# Reshaping a minibinder against a DUF1659 protein

A tyrosine on one of the target's helices offers a binder both an aromatic ring to lean on and a hydroxyl for hydrogen bonding. The target is a DUF1659 domain-containing protein from Bacillota, and the binder is a helical design of 84 residues.

Target sequence: MSTYTLRRSCRLIDERKNKLDVEYFLIEEFSLKEQCKTYGIKVETRENGKLTDTCSVSDVSVKQDEAIYILEKMADYEVTAVTARDVIEDMAL

Starting binder: MERKEIIRIILDFFEYINETEKKSQIRSSLEKFAEENPELMKAIGRSLPKSEIYLLRAYANIIALGDPEERKKAIERLKELLEE

A model of the two together, with the target as the first chain:
């Protein structure tokens, strides 16, 4: 069972004048591979109110503080769902 | 203006500001570049897919807010992701 907690959100206007709402969720779930609780990140992008893209990356860290740190940096950078996996991979390693 | 040219211009500018600008001035230099090059900004919107536009936005923010190591990695990663 996975728990999703909204931690940050941001609003921006893209170059095509679309209003984007981006939400960043902490994922908490038990990892069978790690045999412990792990933390992931989910990003949802809404364009003009419509959910257009989503990205979920499980098992970003076994430490909640590390996952939250990455999540907060992503929000500061205004990372959208379409680029979230690339950014998470760069930041987690 | 074609995608390849757009990408090259942006990457050359990112490398330039990373090599020459103080951290406190990078954000304003990015904003000034966009303001001074309205036709490039239009070409980005017309010629690049949404995923690449958002990628450039995210990594520009990493360059503006990150430390020197983060900026260097961001520029290198952009080159890899926006392949020829």

All structures and outcomes here come from computer prediction rather than measurement. Every replacement is made in the binder, and each mutant is built from, and compared with, the best design so far.

## 1. A74V

With A74V, this binder is predicted to grip the target far better. Ala74, on binder helix 5, has no stable contact, whereas valine just brushes target Met91. Meanwhile, binder Ala58 loses its packing on target Val79, and binder Tyr59 lets go of target Val87 and Asp90. Valine may suit its greasy neighbour, but the contacts hardly explain so large a gain. A74V is carried forward.

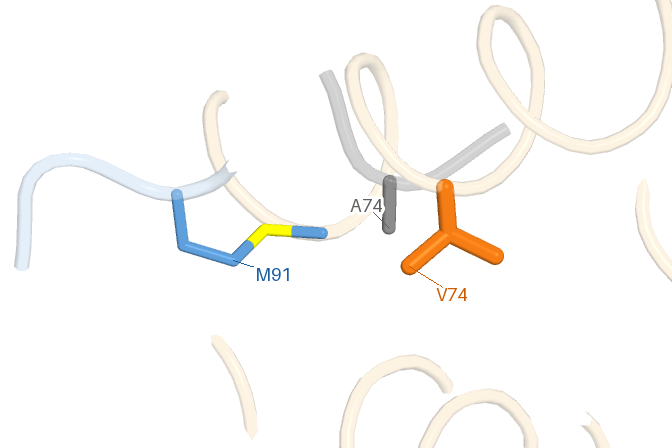
A74V beside target Met91, with the old side chain gray, the new one orange and target residues blue. Each close-up shows one of several predicted models, with close polar atoms joined by dashes; the text counts only contacts that most of the models share.

## 2. N61L and L65K

Together, N61L and L65K make for a far worse predicted binder, with no reliable placement on the target. Both original helix 4 residues rest on target Tyr77, and Asn61 also hydrogen-bonds to its backbone. Leucine's side chain cannot make that bond, and lysine brings charge to a hydrophobic contact, so either could be responsible.

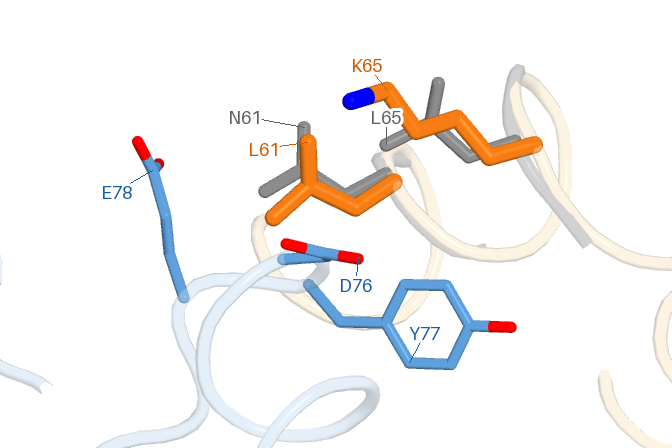
N61L and L65K, laid onto the earlier design's pose, near target Asp76, Tyr77 and Glu78.

## 3. Y59D and D67Q

The Y59D, D67Q mutant is predicted to lower affinity sharply, and its position is uncertain. Tyr59 on helix 4 has no steady partner by now, and loop residue Asp67 only grazes target Lys73, so lost contacts explain little. Aspartate at 59 might be repelled by the target's acidic surface, or destabilize its own helix.

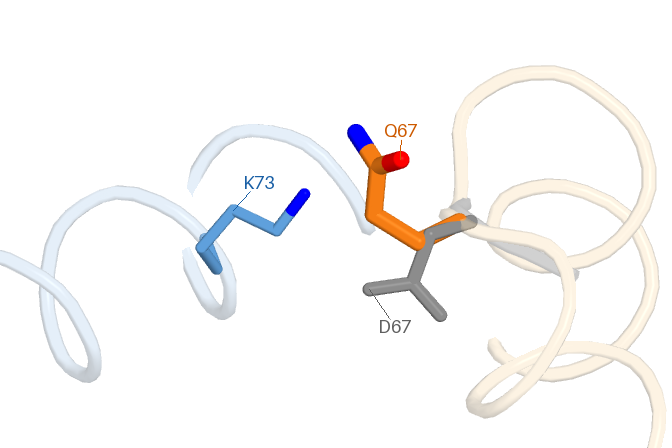
D67Q near target Lys73.

## 4. E70D

The E70D mutant performs worse in prediction than the best design so far. Glu70, on helix 5, forms a salt bridge with target Lys73 and both hydrogen-bonds to and packs against target Tyr77. Aspartate, one carbon shorter, keeps the polar links but loses the packing. Farther away, the backbone bonds from binder Gly45 and Leu48 to target Arg16 disappear, as does binder Lys50's bridge to target Asp53. Length appears to matter even when charge is preserved.

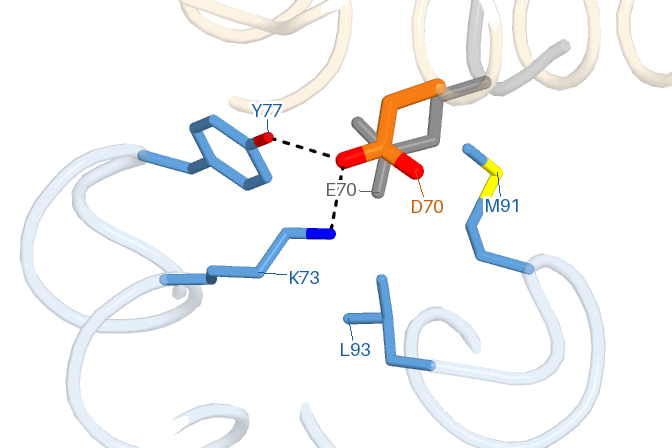
E70D with target Lys73, Tyr77, Met91 and Leu93.

## 5. K50A and K73F

Consider K50A with K73F: the pair is predicted to hurt binding badly, leaving no dependable model of the complex. Lys50 on helix 4 forms salt bridges with target Glu47 and Asp53, while the binder's Lys73, on helix 5, lies against target Asp90 and Met91. Each replacement removes a positive charge facing acidic residues, a plausible cost in both places.

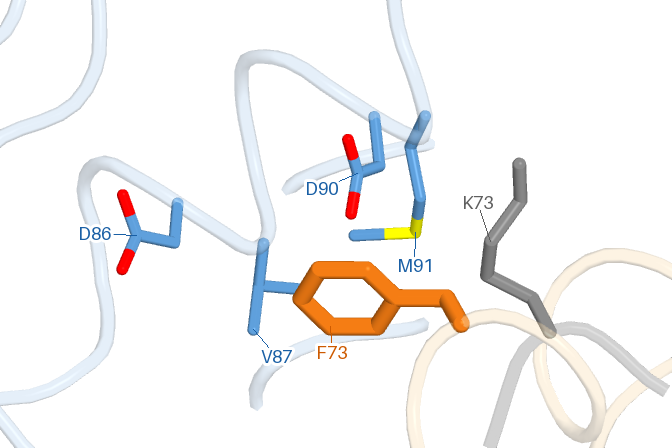
K73F among target Asp86, Val87, Asp90 and Met91.

## 6. Y54A and R77H

When Y54A and R77H are applied, binding is expected to weaken greatly, and no convincing arrangement emerges. Tyr54 on helix 4 hydrogen-bonds to target Asp14 and Glu47 and nestles against Asp14, Leu20, Thr80 and Val82. Binder Arg77, on helix 5, bridges to target Asp90. Alanine would leave the tyrosine's space empty, and histidine is shorter than arginine and mostly uncharged.

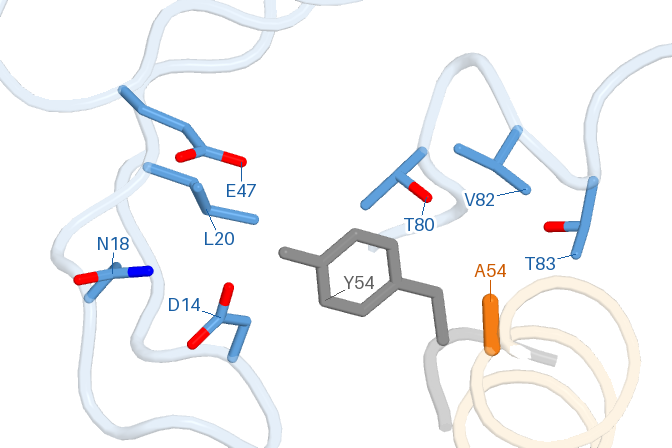
Y54A with target Asp14, Leu20, Glu47, Thr80 and Val82.

## 7. P49V and S51R

With P49V and S51R, the binder's predicted grip is far better. Loop residue Pro49 has no lasting contact, and valine there lightly touches target Arg16. Ser51 on helix 4 only skims target Val82 and Thr83, whereas arginine reaches target Asp86 to form a salt bridge. That charge pair is an appealing explanation, although removing proline may also free the loop, and neither replacement is tested alone. Both are carried forward.

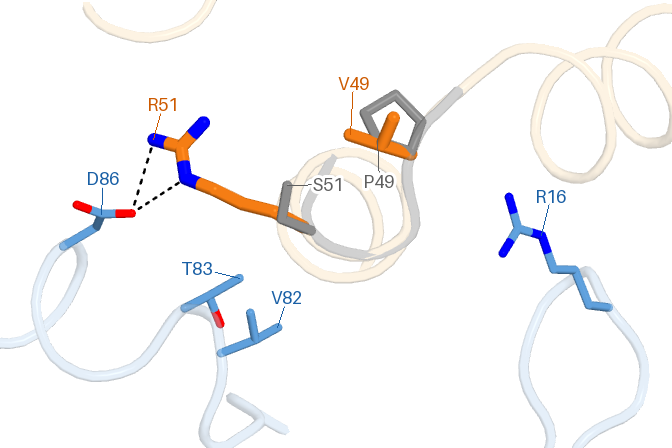
S51R and P49V with target Arg16, Val82, Thr83 and Asp86.

## 8. Y54T and K73E

Y54T with K73E makes for a far worse binder in the model, which cannot settle on a placement. Threonine is probably too short to span Tyr54's contacts with target Asp14, Leu20, Thr80 and Val82. Binder Lys73 lies against target Asp90, so glutamate there would bring like charges together.

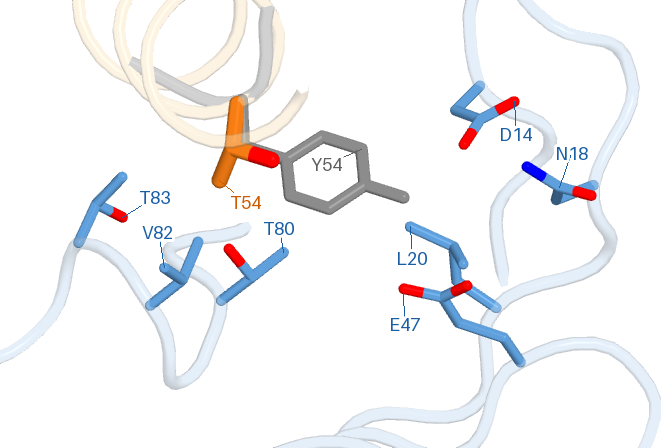
Y54T, laid onto the earlier design's pose, near target Asp14, Leu20, Thr80 and Val82.

## 9. L48Q and N61Y

The L48Q, N61Y mutant is predicted to reduce affinity steeply and has no trustworthy bound structure. Loop residue Leu48 bonds to target Arg16 through its backbone, which glutamine could also do if the loop kept its shape. Asn61 now hydrogen-bonds to target Glu78 as well as the Tyr77 backbone. Like leucine earlier, tyrosine may be a poor substitute for this compact amide.

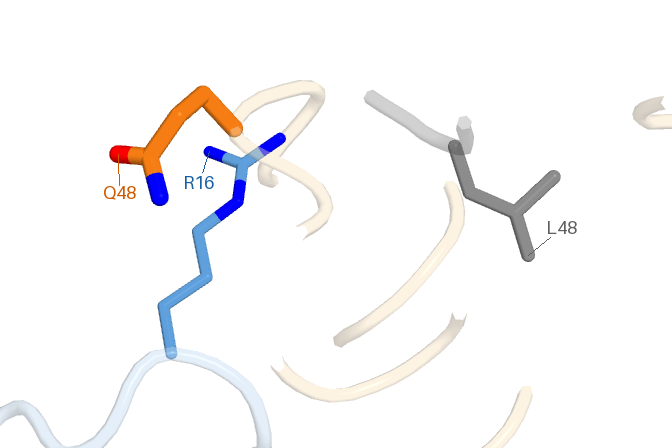
L48Q, laid onto the earlier design's pose, beside target Arg16.

## 10. Y54I and R57Y

The Y54I, R57Y mutant is computed to perform far worse than the best design so far, and its docking is unresolved. Isoleucine lacks the ring and hydroxyl that Tyr54 presents to target Asp14 and its neighbours. Arg57, a turn along helix 4, rests on target Leu12, bonds to the Ile13 backbone and bridges to Glu15 and Glu78. Neutral tyrosine cannot supply those salt bridges.

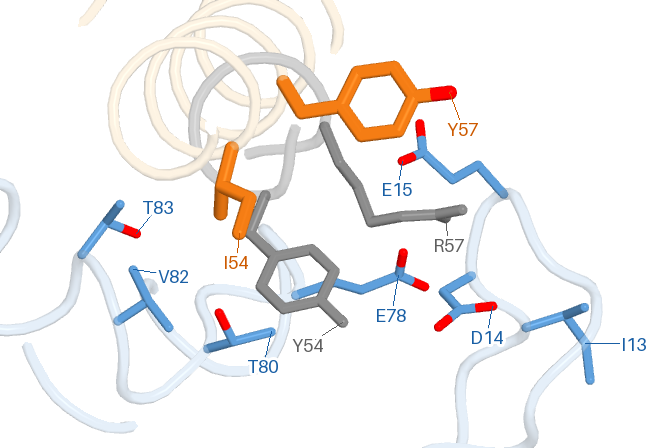
Y54I and R57Y near target Ile13, Asp14, Glu15, Glu78, Thr80 and Val82.

## 11. E70T and R77Q

Take E70T with R77Q, a combination predicted to hurt binding severely. Thr70 keeps none of glutamate's contacts with target Lys73 and Tyr77. Binder Gln77 only grazes target Asp90, where arginine makes a salt bridge, and binder Asn61 loses its bond to target Glu78. Helix 5 seems to rely on long, charged side chains, though the individual costs cannot be separated.

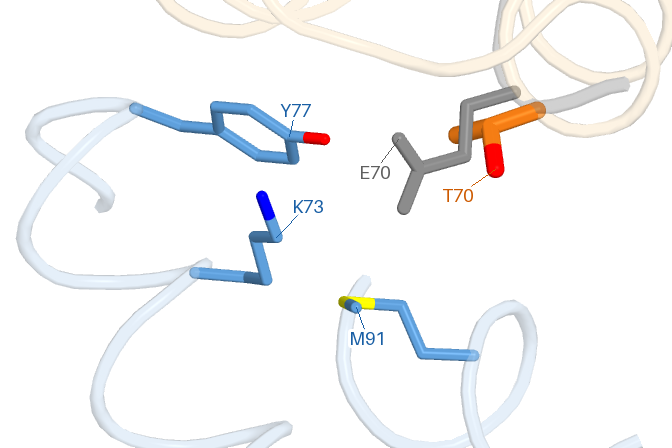
E70T with target Lys73, Tyr77 and Met91.

## 12. A58G and R77L

When A58G and R77L are applied, the interface is expected to weaken greatly, with no clear binding mode. Ala58 on helix 4 makes only glancing contact with target Tyr77 and Val79, but glycine tends to loosen helices. Leucine at binder position 77, like histidine and glutamine before it, lacks arginine's dependable charge for target Asp90.

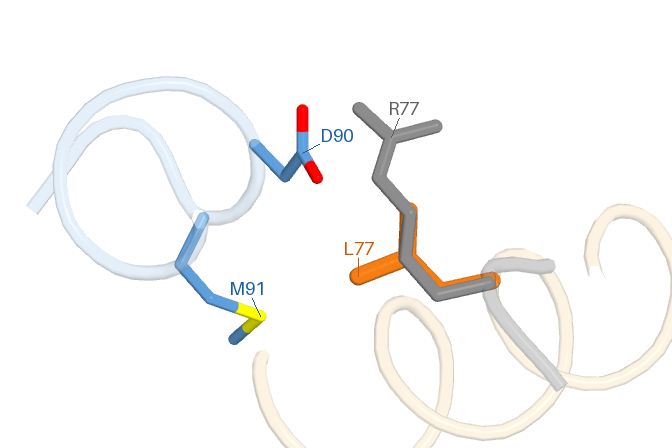
R77L beside target Asp90 and Met91.

## 13. K50S

With K50S, the binder is predicted to grip the target less well. Serine trades lysine's salt bridges with target Glu47 and Asp53 for a hydrogen bond to target Arg16. Binder Arg51 gains packing on target Val82, and binder Ile62 and Lys73 on target Met91. However, binder Ile53, Arg57 and Asn61 lose links to target Arg16, Glu15 and Glu78, respectively. The new contacts apparently cannot make up for the lost ones.

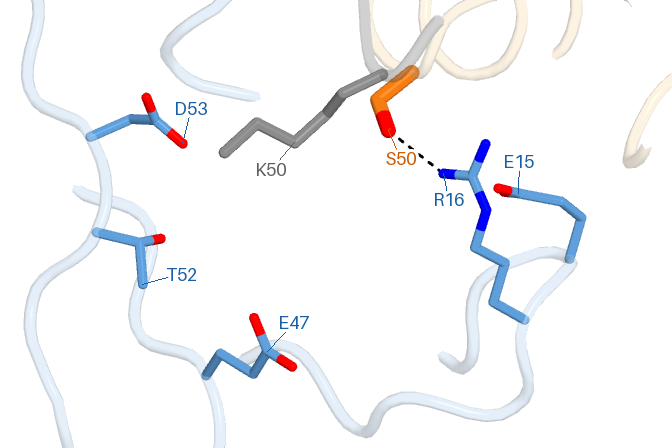
K50S among target Glu15, Arg16, Glu47, Thr52 and Asp53.

## 14. I44M and I62T

I44M and I62T make for a far worse predicted binder, whose placement is in doubt. Ile44 on helix 3 leans on target Glu15, and Ile62 on helix 4 against target Tyr77. Methionine is more flexible than isoleucine and threonine smaller and more polar, so either might loosen the fit.

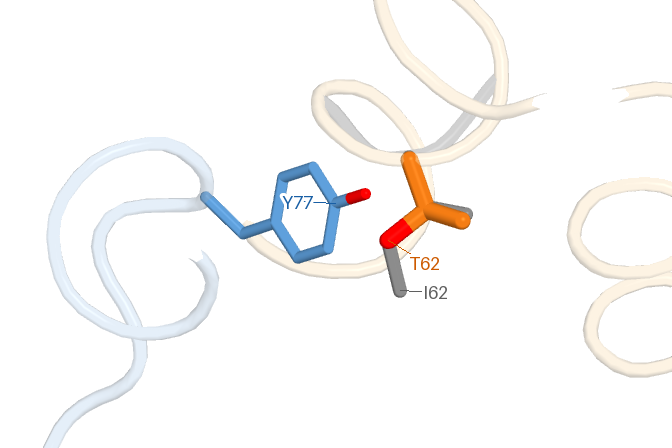
I62T, laid onto the earlier design's pose, beside target Tyr77.

## 15. G45Y and A58Y

The G45Y, A58Y mutant is predicted to lower affinity greatly. On helix 3, Tyr45 packs against target Glu15 but lacks glycine's backbone bond to target Arg16. Tyr58 spreads across target Tyr77, Val79, Val87 and Met91, well beyond alanine's reach. Yet binder Leu48 loses its bond to target Arg16, and binder Ile53 leaves target Glu15 and Arg16. The added bulk may push this end of the interface out of place.

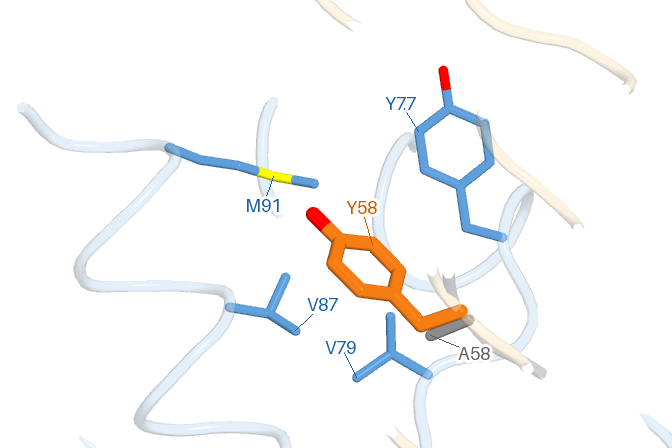
A58Y among target Tyr77, Val79, Val87 and Met91.

## 16. L55E and A58F

The L55E, A58F mutant performs far worse in prediction than the best design so far, and yields no credible complex. Leu55 on helix 4 rests on target Thr83, where glutamate would introduce charge near the target's acidic residues. Phenylalanine, like tyrosine, may crowd the space that Ala58 occupies beside target Tyr77 and Val79.

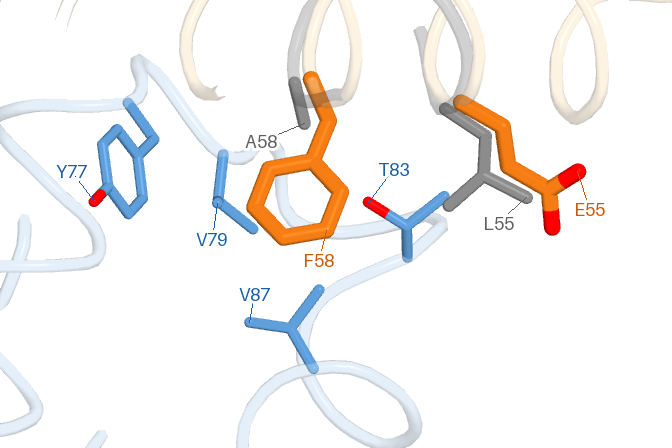
A58F and L55E near target Tyr77, Val79, Thr83 and Val87.

## What this target wants

The best design overall is mutant 7, carrying P49V, S51R and A74V. It is predicted to bind far better than the starting design, with a confidently modelled interface.

Final binder: MERKEIIRIILDFFEYINETEKKSQIRSSLEKFAEENPELMKAIGRSLVKREIYLLRAYANIIALGDPEERKKVIERLKELLEE

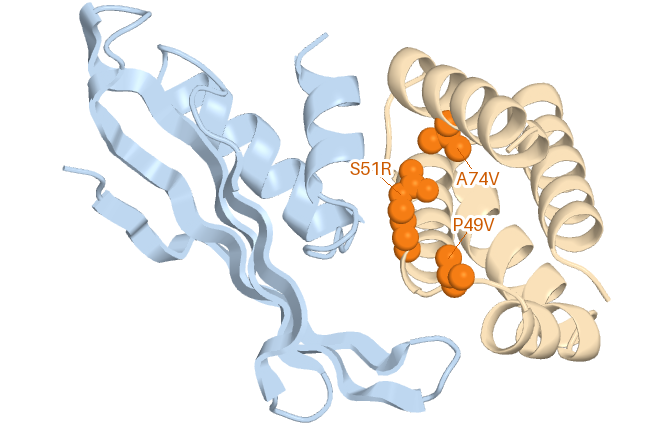
The final complex, with the target pale blue, the binder pale orange and the side chains that differ from the start as orange spheres.

The predictions favor long, positive side chains facing the target's acids: binder Lys50 toward Glu47 and Asp53, Arg51 toward Asp86, Arg57 toward Glu15 and Glu78, and Lys73 and Arg77 toward Asp90. Around target Tyr77, they favor the binder's polar Asn61, hydrophobic Ile62 and Leu65, and full-length Glu70, which also pairs with target Lys73. Binder Tyr54 supplies a ring and hydroxyl beside target Asp14, Leu55 covers target Thr83, and the backbone at binder positions 45 and 48 holds target Arg16. Valine is favored at binder position 74.

The predictions argue against shortening binder Glu70 or exchanging Lys50 for serine, each tested alone. Paired replacements suggest, less firmly, that a design should avoid shrinking Tyr54, removing the other positive charges, or placing aromatic rings at positions 45 and 58.